# Side-chain changes in a minibinder for ArtM

The target is ArtM from Bacillota, the ATP-binding protein of an arginine transporter. Its site consists mostly of loops and helices, where aromatic and aliphatic side chains lie among charged ones.

Target sequence: MRVVIEKLNKKFKDHQVLKDVSLEVNDHEVVVVMGESGCGKTTLLRCLCDLEQPDAGKISLDDWVVYGGQSKLSRQERQRYHRLIGMVLQNYQLFPHRTVLENCCEAPVYQKLMNKQEAMVKARELLSQLNLLDQADQYPHTLSGGQKQRVAIARACMLQPEVLCFDEPTSALDANTIEQLYPLIDSLKEKMAVVIITHDEAFAKKVGTRVVRMHDINPLDEK

Starting binder, 65 residues: MTYKLYAYMNGDILYFLFIDDNGNITIVPDLVFDADDEEDQEIVEAFLKVHAKDLNATYEIVDLR

All structures and outcomes here are computed rather than measured, with each change's effect inferred from a predicted interface. Each mutant is built on and compared with the incumbent, the best design so far. Changes always refer to binder residues.

## 1. F18M

Q: Does binding rise after F18M?

A: No, predicted binding stays about flat. On the binder's second strand, F18 lies against target F95, P96 and H97. Methionine keeps only P96, while binder D12 and I13 gain contacts elsewhere. A flexible hydrophobic side chain seems an adequate substitute, but the starting design remains the incumbent.

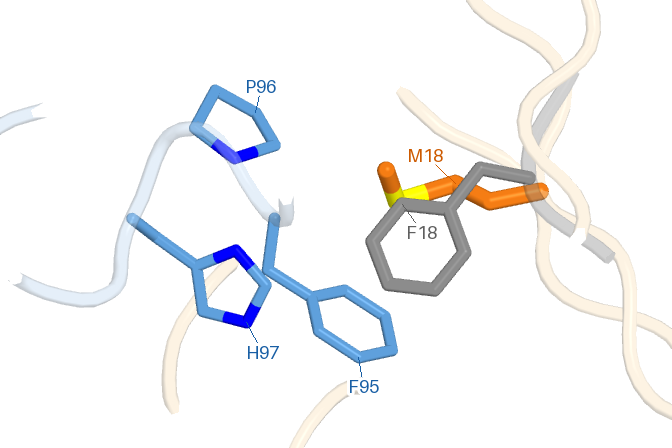
F18M beside target F95, P96 and H97, with the old side chain gray, the new one orange and target residues blue. Each close-up shows one of several predicted models, with close polar atoms joined by dashes; the text goes by what most predictions agree on, which may be fewer bonds.

## 2. H51Y

Q: Does H51Y make this a weaker binder of ArtM?

A: Yes, it is predicted to be far weaker and is dropped. H51, on the binder's helix, nestles against target F95, H97 and R98 and hydrogen-bonds to H97 and E106. The mutant cannot be placed reliably on the target. Tyrosine may be too large for this partly polar niche.

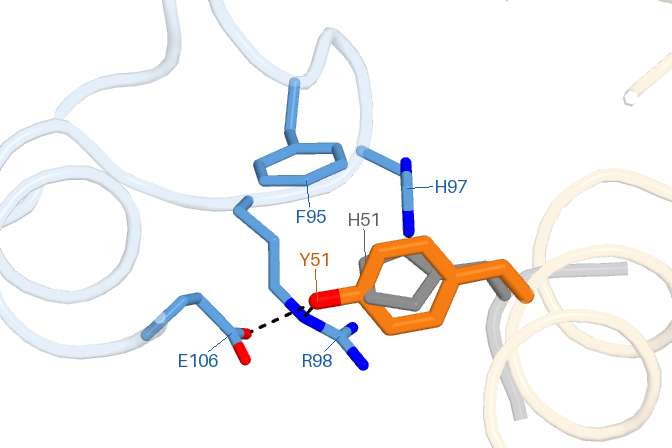
H51Y with target F95, H97, R98 and E106.

## 3. F18M+H51Q

Q: Would F18M+H51Q outcompete the incumbent for the target?

A: Plausibly not; they are modelled as evenly matched, so the incumbent stays. Binder M18 again keeps only target P96. Binder Q51 gives up histidine's packing and its bond to target E106, but hydrogen-bonds to target H97 and R98. This suggests that position 51 accepts another polar side chain of modest size.

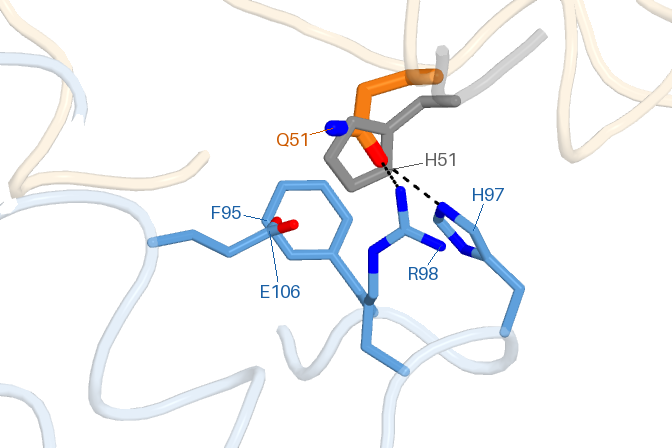
H51Q with target F95, H97, R98 and E106.

## 4. T26I+V28P

Q: Does T26I+V28P raise, lower or preserve binding?

A: It raises predicted binding and becomes the incumbent. On the binder's third strand, I26 loses threonine's hydrogen bond to target Q93 but rests against both Q93 and P96. In the following loop, P28 meets target F95 as valine did. Added hydrophobic contact or a stiffer loop could help, though neither change is tested alone.

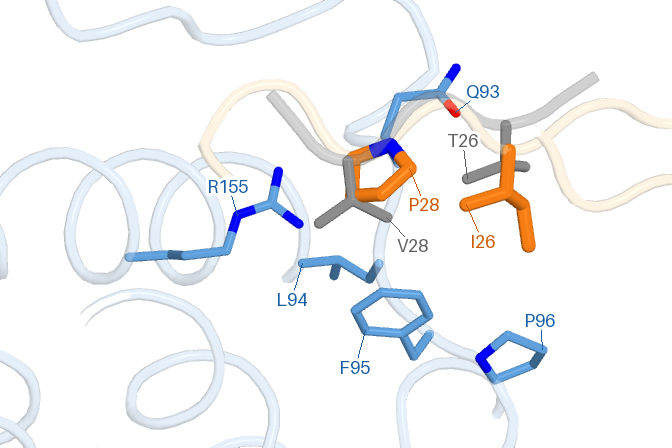
T26I+V28P with target Q93, L94, F95, P96 and R155.

## 5. I43E

Q: Does binding increase with I43E?

A: No, predicted binding falls sharply, and isoleucine stays. I43, on the binder's helix, leans on target Y110 and K112. Glutamate yields no dependable model of the complex. The position probably needs a nonpolar surface, despite the lysine nearby.

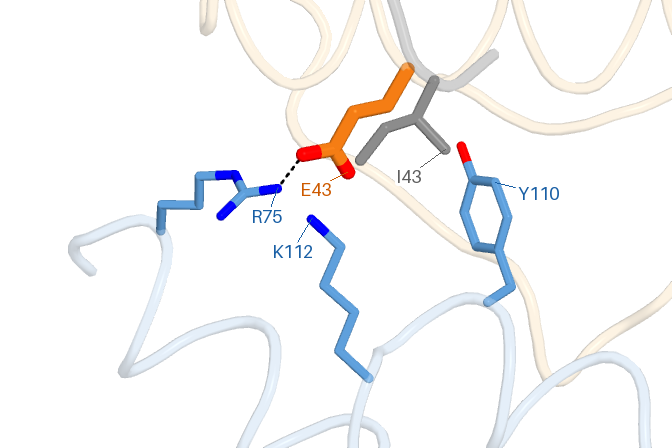
I43E with target R75, Y110 and K112.

## 6. D30M+I43E

Q: Does D30M+I43E weaken the binder?

A: Yes, greatly in the prediction, so neither change is kept. Binder loop residue D30 forms a salt bridge with target R155, touches target A107 and makes a backbone hydrogen bond with target Q111. The mutant's placement is too uncertain to show new contacts. I43E alone causes a large drop, so methionine's own effect is unknown.

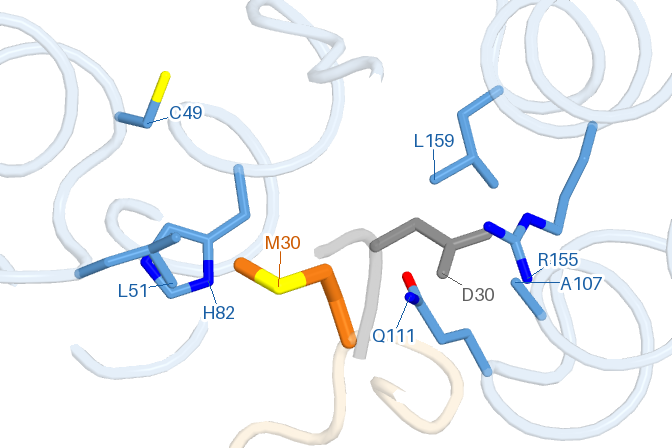
D30M with target residues including A107, Q111, R155 and L159.

## 7. F18T

Q: Would the F18T mutant beat the incumbent to the target?

A: No, it is expected to lose, and phenylalanine is retained. In the incumbent, binder F18 sits against target F95, which threonine only grazes. Since methionine was tolerated earlier, the strand position seems to need hydrophobic reach more than an aromatic ring.

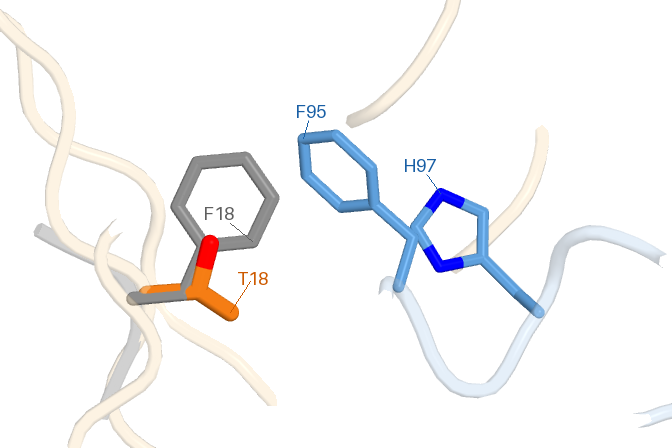
F18T with target F95 and H97.

## 8. V50M

Q: Is binding raised, lowered or preserved by V50M?

A: Computed binding is lowered, so valine stays. V50, on the binder's helix, hardly reaches target R98 and Y110. Methionine settles against target Y110, but binder I43 loses its contact with that ring. The new contact may displace a more useful one.

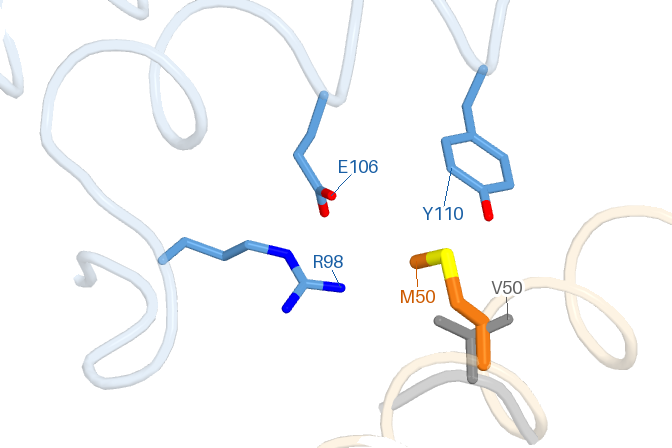
V50M with target R98, E106 and Y110.

## 9. V50E+D54E

Q: Does binding rise after V50E+D54E?

A: No, it is predicted to fall, and both helix changes are discarded. Binder E50 gains a salt bridge with target R98 and a hydrogen bond to target Y110. Binder E54 keeps aspartate's bridge to that arginine and also touches target H97. These added contacts do not explain the decline.

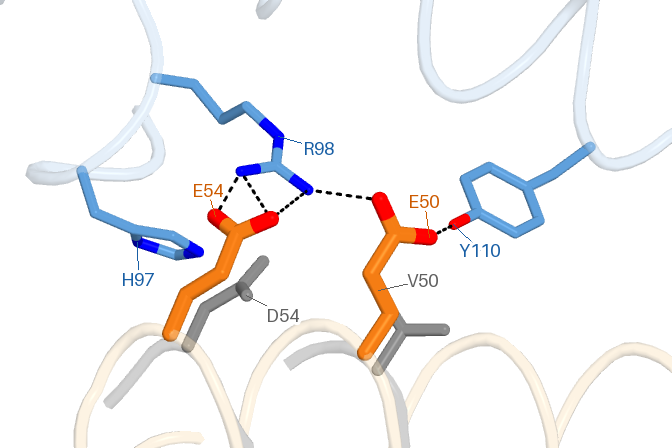
V50E+D54E with target H97, R98 and Y110.

## 10. Y3F

Q: Does Y3F make the binder weaker?

A: No, modelled binding is essentially unchanged, and the incumbent stands. Either ring on the binder's first strand touches target P96, so the hydroxyl appears dispensable. Elsewhere, binder D12 loses a salt bridge with target K72.

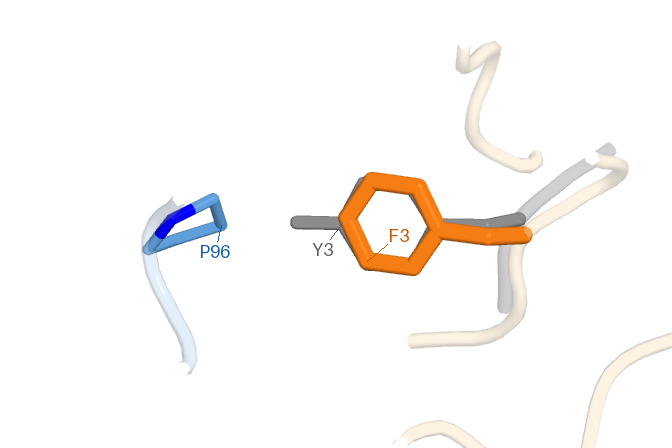
Y3F with target P96.

## 11. I26Y+F33V

Q: Would I26Y+F33V outcompete the incumbent?

A: No, it is predicted to lose heavily and is set aside. Binder I26 contacts target Q93 and P96, while F33, in a binder loop, lies against target Q111. No trustworthy arrangement emerges for the mutant. Tyrosine might crowd the interface or valine might leave a gap, but their effects cannot be separated.

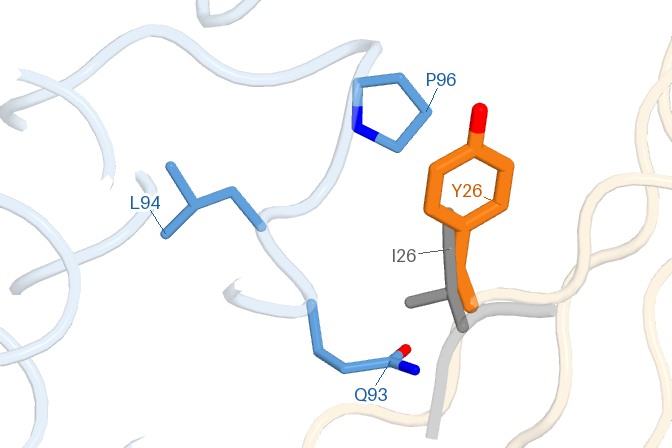
I26Y with target Q93, L94 and P96.

## 12. D37E

Q: Does D37E raise, lower or preserve binding?

A: It roughly preserves predicted binding and is not adopted. In a binder loop, D37 touches target R75 and forms a salt bridge with it. The longer glutamate stays in contact without the bridge, suggesting that this charge pair contributes little.

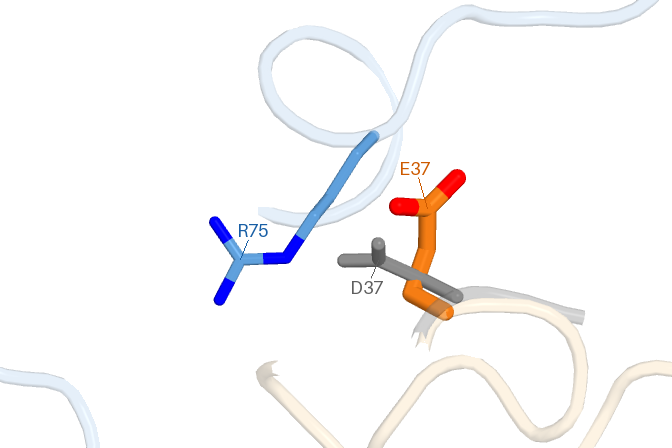
D37E with target R75.

## 13. D30N

Q: Does binding go up with D30N?

A: No, computed binding stays about level, and aspartate remains. Binder N30 loses the salt bridge with target R155 but keeps the backbone hydrogen bond with target Q111. It also hydrogen-bonds to the backbone of target I85 and touches target L159, which may compensate.

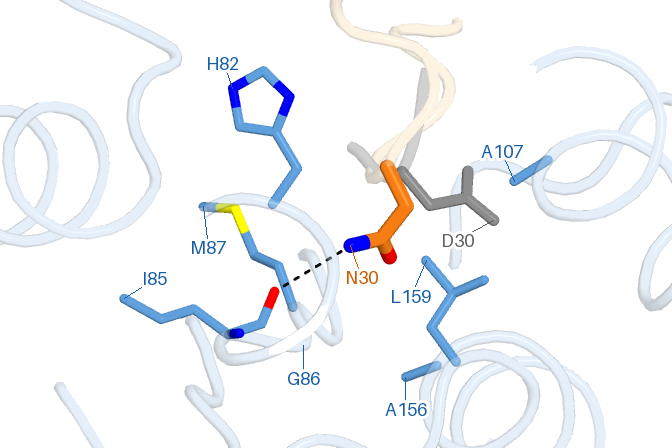
D30N with target residues including H82, I85, A107 and L159.

## 14. N10K+I25Q

Q: Does N10K+I25Q give a weaker binder?

A: No, a stronger one by prediction, and both changes carry forward. On the binder's first strand, N10 only brushes target Q53, whereas K10 forms a salt bridge with target E52. Position 25, on the third strand, skims target Q93 before and after. The new charge pair is a plausible contributor, but no mutant isolates it.

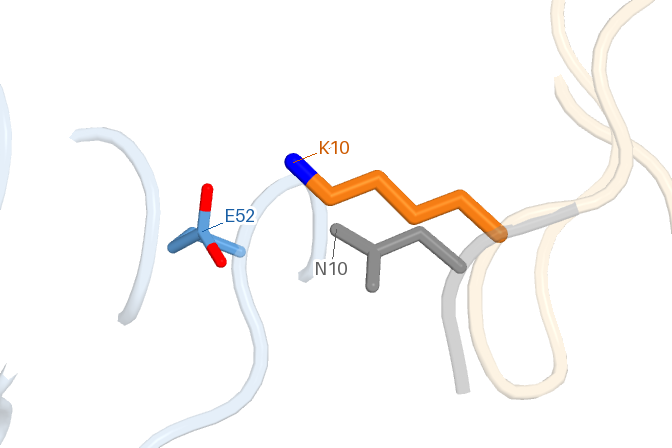
N10K with target E52.

## 15. I43E

Q: Would I43E, made on this new incumbent, outcompete it?

A: No, it is again expected to lose by a wide margin and is dropped. This time binder E43 can be placed: it forms salt bridges with target R75 and K112 and still contacts target Y110. Elsewhere, contacts are both gained and lost. The bridges may not repay the cost of stripping water from a carboxylate where isoleucine sat.

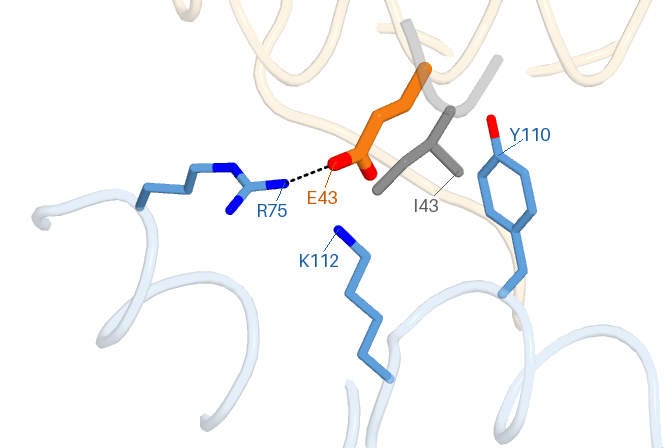
I43E with target R75, Y110 and K112.

## 16. D37S

Q: Is binding raised, lowered or preserved by D37S?

A: Predicted binding is raised, making this the incumbent. Binder S37 still touches target R75 without the salt bridge, and binder D12 gains contacts with target Q53 and K72. Glutamate also lost the bridge but brought no gain, so serine's small size or neutrality may be what helps.

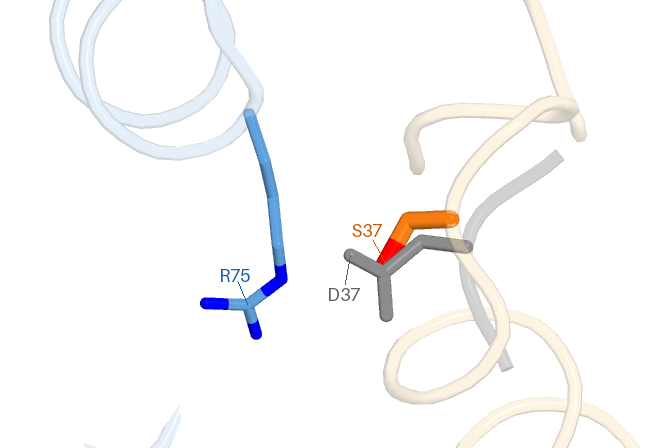
D37S with target R75.

## 17. V50R+H51Y

Q: Does binding rise after V50R+H51Y?

A: No, modelled binding falls steeply, and the incumbent holds. The changes replace the binder's peripheral V50 and remove H51, which hydrogen-bonds to target H97 and E106. No reliable complex results. H51Y alone was similarly damaging, so arginine's share is unclear, although it could repel target R98.

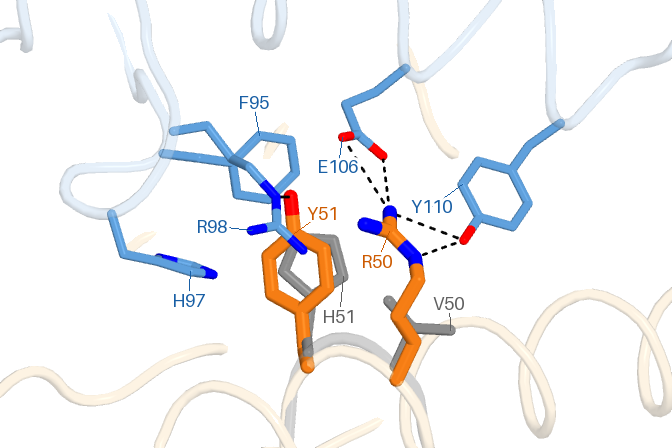
V50R+H51Y with target F95, H97, R98, E106 and Y110.

## 18. F16I

Q: Does F16I make this a weaker binder of ArtM?

A: No, it is predicted to be stronger, and the change is kept. Neither side chain at this position on the binder's second strand touches the target consistently, so contacts do not explain the gain. Altered packing within the binder is one possibility.

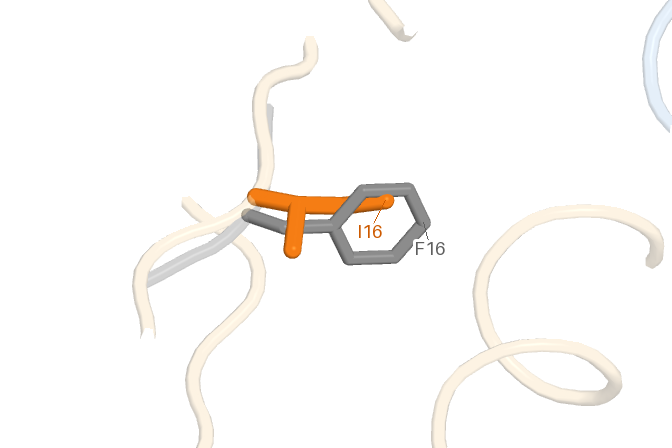
F16I, with no target residue close enough to be drawn.

## What ArtM wants from a binder

The best design overall carries N10K+F16I+I25Q+T26I+V28P+D37S. Its interface is modelled with confidence, and its predicted binding is far better than that of the start.

Final sequence: MTYKLYAYMKGDILYILFIDDNGNQIIPPDLVFDADSEEDQEIVEAFLKVHAKDLNATYEIVDLR

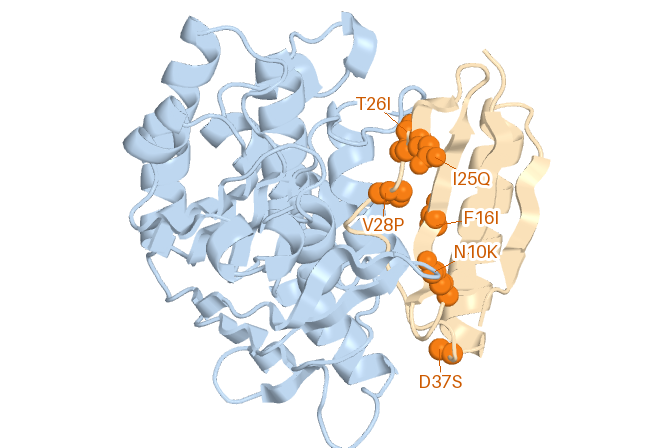
The final complex, with the target pale blue, the binder pale orange and side chains that differ from the start as orange spheres.

The predictions favor hydrophobic cover over target F95 and Y110, supplied by binder F18, I26, P28, L31, I43 and F47. Position 18 suits a sizeable nonpolar side chain. Beside this patch, position 51 suits histidine or glutamine, either of which can hydrogen-bond to target H97.

Around that core, the favored design pairs binder K10 with target E52 and sets acidic side chains against target K72, R75, R78, R98, K112 and R155. Not every salt bridge appears necessary: binder position 30 tolerates asparagine, and position 37 does better with serine. Away from the interface, isoleucine is preferred to phenylalanine at position 16.

The predictions argue most strongly against glutamate at binder position 43, tyrosine at 51 and the combination I26Y+F33V. They also disfavor F18T, V50M and V50E+D54E, even though each makes a new contact with the target.